Side-chain replacements in a minibinder against an ASCH domain-containing protein

The target was an ASCH domain-containing protein, or possibly one domain of it: MRAIKALFIRHGVERTPEGRSLLLLRDWLSPTQQVQFAKKGYFEVVGGETGKQYRIFAGTVTNVCEIDEKGRPKVGLCFRTLGELPIGDVMLAQKIALESCESSALAVAREFIPNGFAFRRSRLLG

The starting design was a 66-residue minibinder: SSDDYVFNVAIAKKGGKYAAVVVARPKNSSSFPSFLFFNSDPDVKTDEEFKKVVEEFVEELKELLS

This is the structural model for those sequences.
Amino acid sequence: MRAIKALFIRHGVERTPEGRSLLLLRDWLSPTQQVQFAKKGYFEVVGGETGKQYRIFAGTVTNVCEIDEKGRPKVGLCFRTLGELPIGDVMLAQKIALESCESSALAVAREFIPNGFAFRRSRLLG
Amino acid sequence: SSDDYVFNVAIAKKGGKYAAVVVARPKNSSSFPSFLFFNSDPDVKTDEEFKKVVEEFVEELKELLS
């Protein structure tokens, strides 16, 4: 609740492309994912082909990581988008890609070392 | 150019609403960047209508990357 509520307050719910995109994202999240995102500023998805778990933080770049069985980040994933997509659209695209087109998503992601950087960016994106 | 890319499409549906992601992967990754694209259309009512929206979207992306 706190994380997603803070994002909506910052971006002005329904008044901005960012706020509208976060409402869209919320509508596409499962109840479990909605609770995660509201409380933690990230949600987790299961890769549709491999069953690997991914964490998607609030953000647009360097905001995704694969996690291990103990919930620890293994490898960061950066996805390039063209243009200025609002934050909710980016996260929804990442969710759909990993859930429905996982091998294609992994083929285009740039890997990075997730030594806490992705978690710091989840501070609700100033 | 669009001839340098492979396009993979994922279409998702929830609660009567549609969204699509297009993954544009260069055929030669050392020459071109790759991209993730997103589209949704709240006015679409059927799978076939959205499939046409996505086909047009992919054609627009091919033009953009040409």
């Amino acid at each position: 609740m706190r994380a997603i509520k803070a994002l909506f307050i910052r971006h002005g719910v329904e008044r901005t492309p960012e706020g509208r995109s976060l409402l869209l994202l919320r509508d596409w999240l499962s109840p479990t994912q909605q609770v995660q995102f509201a409380k933690k500023g990230y949600f987790e998805v299961v890769g549709g082909e491999t069953g690997k778990q991914y964490r998607i933080f609030a953000g647009t770049v360097t905001n995704v990581c694969e996690i291990d069985e103990k919930g620890r980040p293994k490898v960061g994933l950066c996805f390039r988008t063209l243009g200025e997509l609002p934050i909710g659209d980016v996260m929804l695209a990442q969710k759909i890609a990993l859930e429905s087109c996982e091998s294609s998503a992994l083929a285009v992601a740039r890997e990075f070392i997730p030594n806490g950087f992705a978690f710091r960016r989840s501070r609700l994106l100033g | 150019s669009s001839d340098d890319y492979v396009f993979n499409v994922a279409i998702a549906k929830k609660g009567g609403k549609y969204a699509a992601v297009v993954v544009a992967r260069p055929k030669n990754s050392s020459s071109f960047p790759s991209f993730l694209f997103f589209n949704s259309d709240p006015d679409v009512k059927t799978d076939e209508e959205f499939k046409k929206v996505v086909e047009e979207f992919v054609e627009e992306l091919k033009e953009l990357l040409s």

All structures and outcomes here came from a structural model and are plausible predictions, untested by experiment.

The site combined helical target residues, including L24, W28, A93, I96 and V108, with a loop running through F79, R80 and L82. The binder laid three strands across it. Binder A12, K14 and A19 gathered around target W28, while V21, V23 and R25 extended the contact from target A93 to V108. On the third strand, L36 made a backbone hydrogen bond with target R80, F35 and F37 leaned on target L82, and F38 sat among target L24, D89, L92 and A93. L64, in the binder's helix, also reached target L82.

Each variant carried two replacements and was compared with the reference, the best design so far, initially the starting sequence.

K14Y with A19T ranked far lower than the reference. The binder's lysine had rested on target W28 and hydrogen-bonded to the backbone of W28 and L29, with A19 against the same tryptophan. The variant could not be placed reliably, so there were no new contacts to interpret.

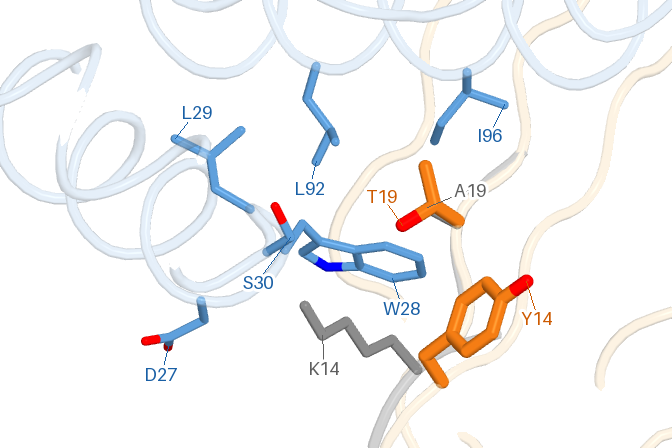
K14Y and A19T are laid onto the reference pose near target W28 and L29, with old side chains gray, new ones orange and target residues blue. Here and below, any dashes link polar atoms that lie close in one sampled model; the text goes by what most predictions agree on, which may be fewer bonds.

K17E with L64A ranked lower. Binder position 17 only grazed the target before and after. The shortened helix residue left target L82 for A3 and I4, and binder F35 also lost L82, so thinner hydrophobic cover on that leucine may have been the cost.

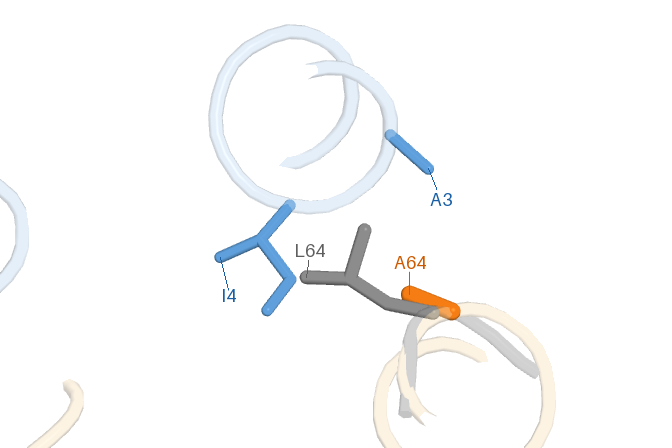
L64A is shown near target A3 and I4, with the old binder laid onto the new pose.

The variant carrying V23H and F38Y ranked much lower. The histidine still met target S104 and V108, but the binder shifted, and the tyrosine lay against target H11, away from the L24, L92 and A93 patch. Binder F35 lost target L82 as well. That largely nonpolar patch may not accommodate a hydroxyl, though the bulkier histidine could also have moved the binder.

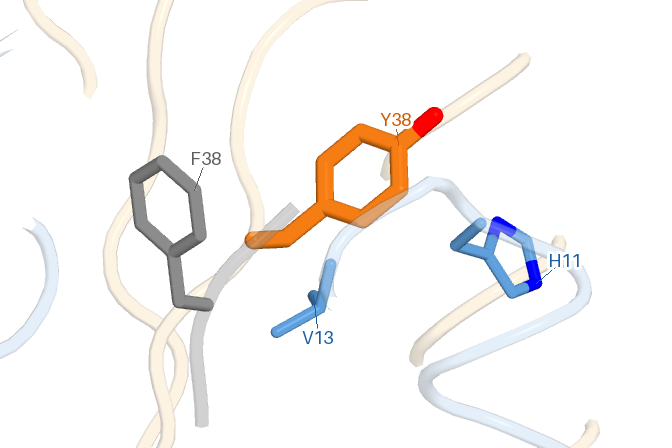
F38Y appears beside target H11 and V13, with the old binder superposed on the new pose.

A12F together with S34L ranked far lower. Binder A12 had fitted against target W28 and I96, and S34 had hydrogen-bonded to the backbone of target V108. No dependable pose emerged; a phenyl ring was plausibly too much for a space that had held a methyl group.

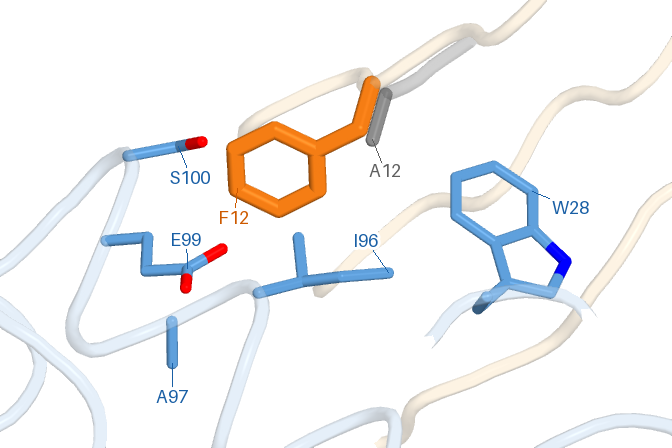
A12F is laid onto the reference pose among target W28, I96 and S100.

Combining A24R and F38A gave a far lower ranking. The arginine reached target L82, whereas the alanine had only brushed V108, but position 38 lost all steady contact. The binder moved, and its L36 lost the backbone bond to target R80. This suggested that the phenyl ring helped hold the third strand in register, although the arginine could have disturbed it too.

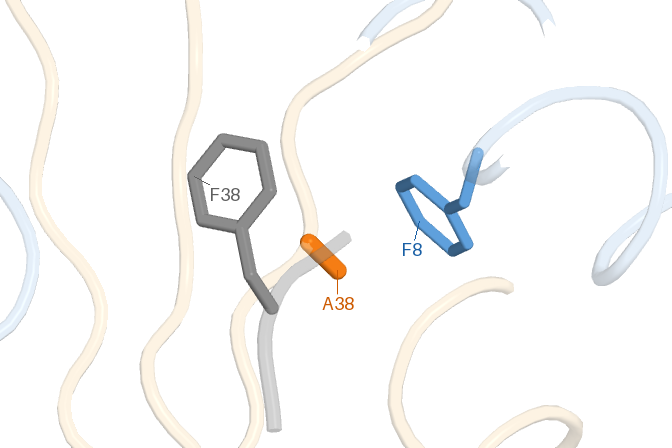
F38A is shown with target F8, the old binder laid onto the new pose.

K14A and R25K ranked far lower than the reference. Alanine still touched target W28 but had no amine to bond to the backbone there, and position 25 slid from target V108 to A107. Binder F38 also lost target L24, and binder L64 lost L82, so the changes spread beyond the replaced residues.

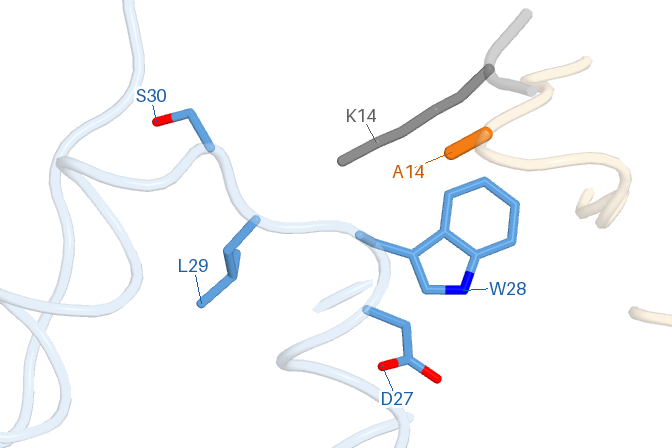
K14A is shown beside target D27, W28, L29 and S30.

With K17R and Y18T, the design ranked far lower. Both positions had only skimmed target W28. The threonine still did, while the arginine settled against target D27 and W28 and formed a salt bridge with D27. Binder F38 lost target L24, but the contacts did not readily explain so large a drop.

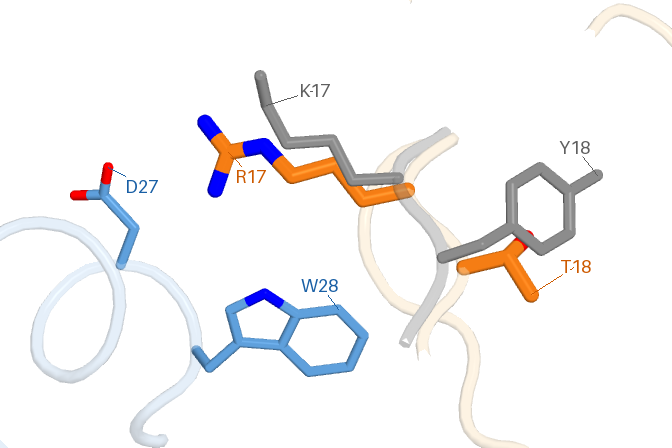
K17R and Y18T are shown next to target D27 and W28.

A10N paired with K14F ranked much lower. Asparagine kept the alanine's contacts with target S100 and C101. Phenylalanine lay against target D27 and W28 without the lysine's hydrogen bonds, suggesting that packing alone was a poor substitute where the target offered backbone carbonyls.

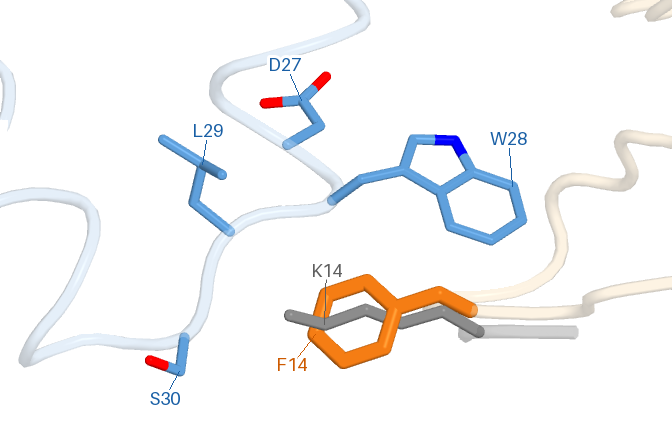
K14F appears alongside target D27 through S30.

The replacements A24V and R25E ranked lower. Position 24 remained at the fringe of target V108, and the glutamate kept V108 while adding A107. Elsewhere, binder F57 picked up target F8 and H11, while binder F38 and L64 lost target L24 and L82, respectively. The new contacts apparently did not repay those losses.

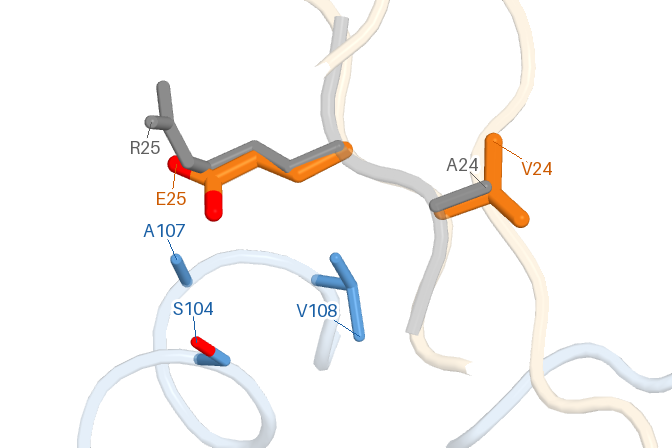
R25E and A24V are shown near target A107 and V108, with the old binder laid onto the new pose.

K14E with A19K ranked far lower. The model found no convincing placement for this variant. Glutamate cannot donate the hydrogen bonds that K14 had made to the target backbone, and a long, charged residue at 19 may have fitted badly where alanine had met target W28.

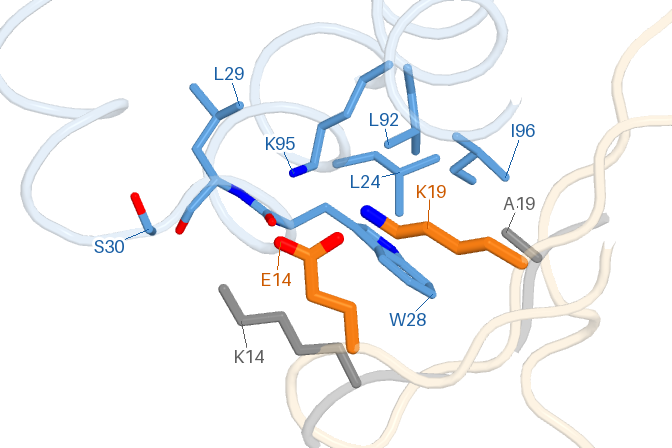
K14E and A19K are laid onto the reference pose around target W28, L29 and I96.

V21F and F38L also ranked far lower. Binder V21 had contacted target A93 and I96, and F38 had shared A93. With no trustworthy pose, I could only infer that moving bulk from one position to the other spoiled the fit, even though both stayed hydrophobic.

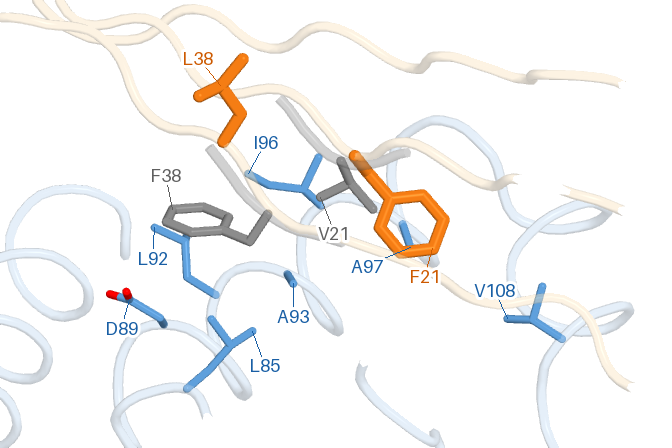
F38L and V21F are shown with target D89, L92, A93 and I96.

The Y18E and F35Q variant ranked much lower. Position 18 remained marginal to target W28. Binder F35 had lain against target R80 and L82, whereas glutamine scarcely reached them, making lost packing on the target loop a likely contributor.

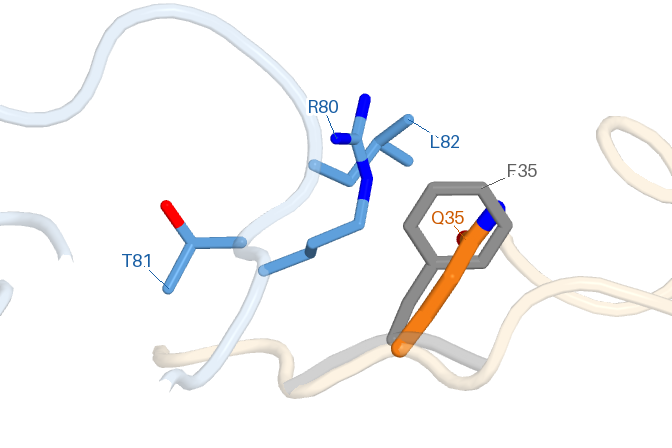
F35Q is shown beside target R80, T81 and L82.

F37Y combined with F38D ranked far lower. Neither new side chain held a steady contact, so position 37 gave up target L82 and position 38 left the patch around target L92. The binder shifted, and its F35 came off L82 too. Aspartate was probably a poor match for a mostly nonpolar surface that already carried the negative charge of target D89.

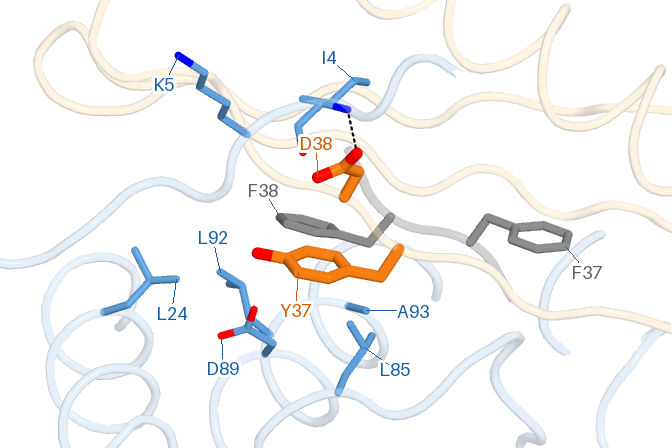
F38D and F37Y are shown with target L24, L85, D89, L92 and A93.

K13R with F35E ranked lower. Position 13 hardly met target W28 in either form. The glutamate retained target L82 and hydrogen-bonded to its backbone, but gave up the packing against R80. Despite the opposite charges, no salt bridge with that arginine appeared.

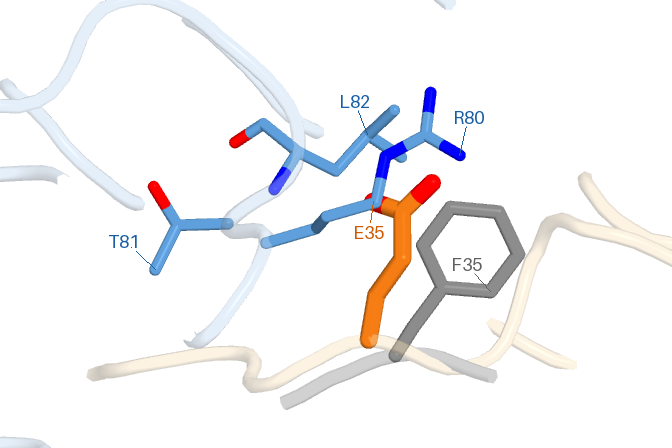
F35E appears next to target R80, T81 and L82.

The variant with F37L and S40G ranked lower. Position 37 traded target L82 for D89, and glycine lost the serine's faint contact with target L24. Binder L64 also left target L82, and binder F38 lost L24, so weaker packing on both leucines may have accounted for the decline.

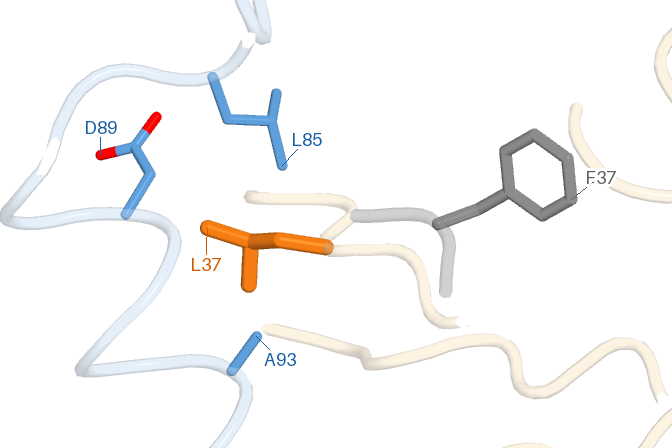
F37L is shown near target L85, D89 and A93, with the old binder laid onto the new pose.

A19V and F35H together ranked much lower. Valine kept target W28 and added I96, but binder A12 lost I96 and binder K14 lost its bond to the target L29 backbone, as though the larger residue had crowded its neighbours. Histidine retained target L82 but not R80. Either replacement could have contributed.

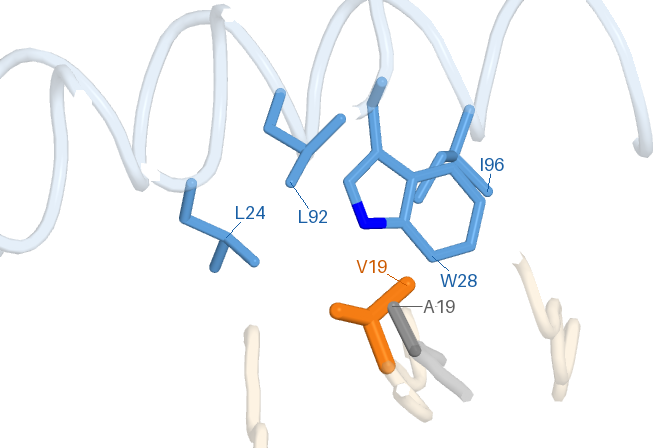
A19V is shown among target L24, W28, L92 and I96.

S34P with F35Y ranked higher and became the reference, so both replacements were carried forward. Proline gave up the serine's hydrogen bond but stayed against target V108. Tyrosine kept target R80 and L82 and added T81, while binder P33 gained contact with R80. Proline may have stiffened the binder's loop while the longer aromatic side chain covered more of the target's, but their contributions could not be separated.

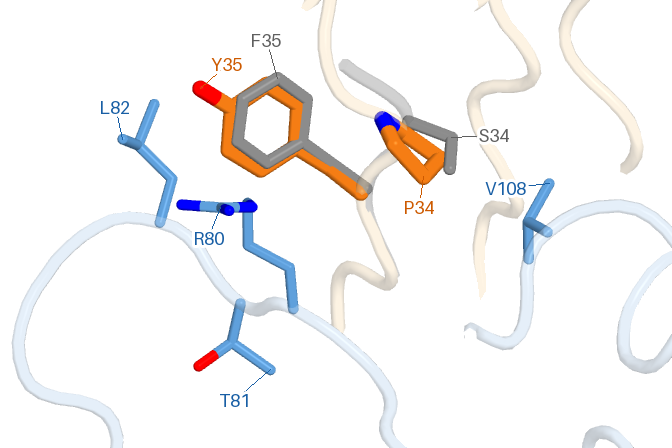
F35Y and S34P are shown with target R80, T81, L82 and V108.

K13Y with K14V ranked far lower than the new reference. Tyrosine, like the lysine before it, only grazed target W28. Valine rested on that tryptophan, and binder K17 moved against it too, but the hydrogen bonds from position 14 to the target backbone were gone. Their loss was again the likeliest cost.

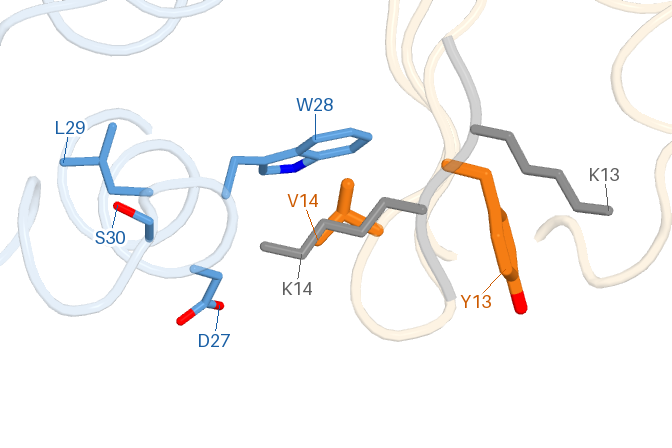
K14V and K13Y appear beside target D27, W28, L29 and S30.

With V23T and F37N, the design ranked higher, and both replacements were kept. Threonine, close to valine in shape, preserved the contacts with target S104 and V108. Asparagine exchanged the phenyl ring's packing on target L82 for a hydrogen bond to its backbone. Binder L65 now reached L82, while binder R25 lost V108. The gain may have come from adding a polar bond while the leucine stayed covered, though neither replacement was tested alone.

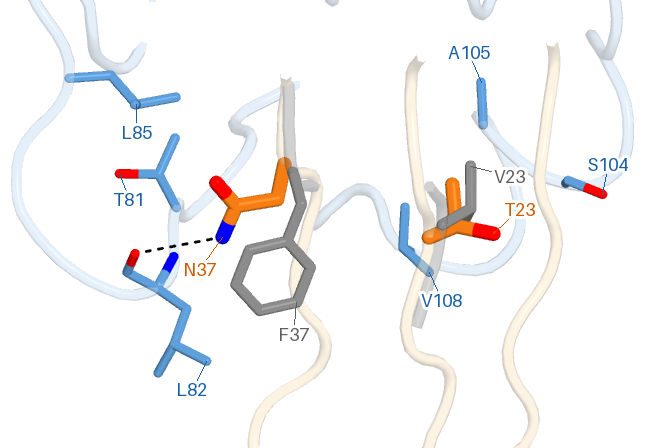
V23T and F37N are shown with target T81, L82, S104 and V108.

The best design overall carried V23T, S34P, F35Y and F37N, and ranked higher than the start, with a confidently predicted interface: SSDDYVFNVAIAKKGGKYAAVVTARPKNSSSFPPYLNFNSDPDVKTDEEFKKVVEEFVEELKELLS

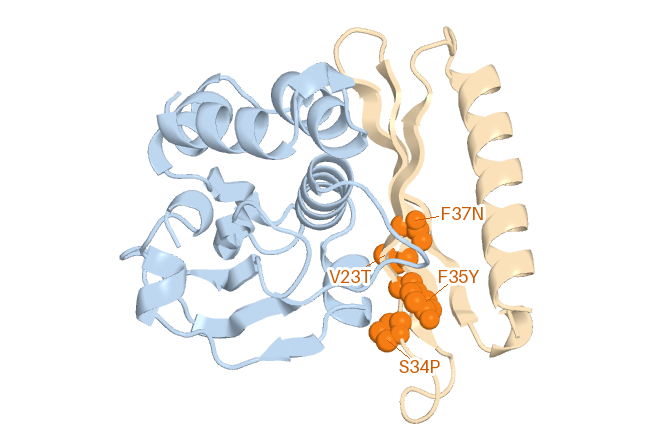
The final complex is shown with the target in pale blue, the binder in pale orange and the side chains that differ from the start as orange spheres.

Because replacements came in pairs, the preferences of single positions remained inferences. The predictions favored a sheet with compact nonpolar side chains, binder A12, A19 and V21, facing target W28, A93 and I96. They favored lysine at binder 14 to donate hydrogen bonds to the target backbone, and phenylalanine at 38 to fill the patch around target L24 and L92; every variant that changed either ranked far lower. Binder L36, never replaced, supplied packing and the backbone bond to target R80.

Toward the target loop and V108, the predictions favored proline at binder 34 with tyrosine at 35, and threonine at 23 with asparagine at 37, while the helix leucines covered target L82. They disfavored added bulk at binder 12, 19 or 21, side chains at 35 that lost the packing on target R80, and new contacts at the rim that came at the expense of these central ones.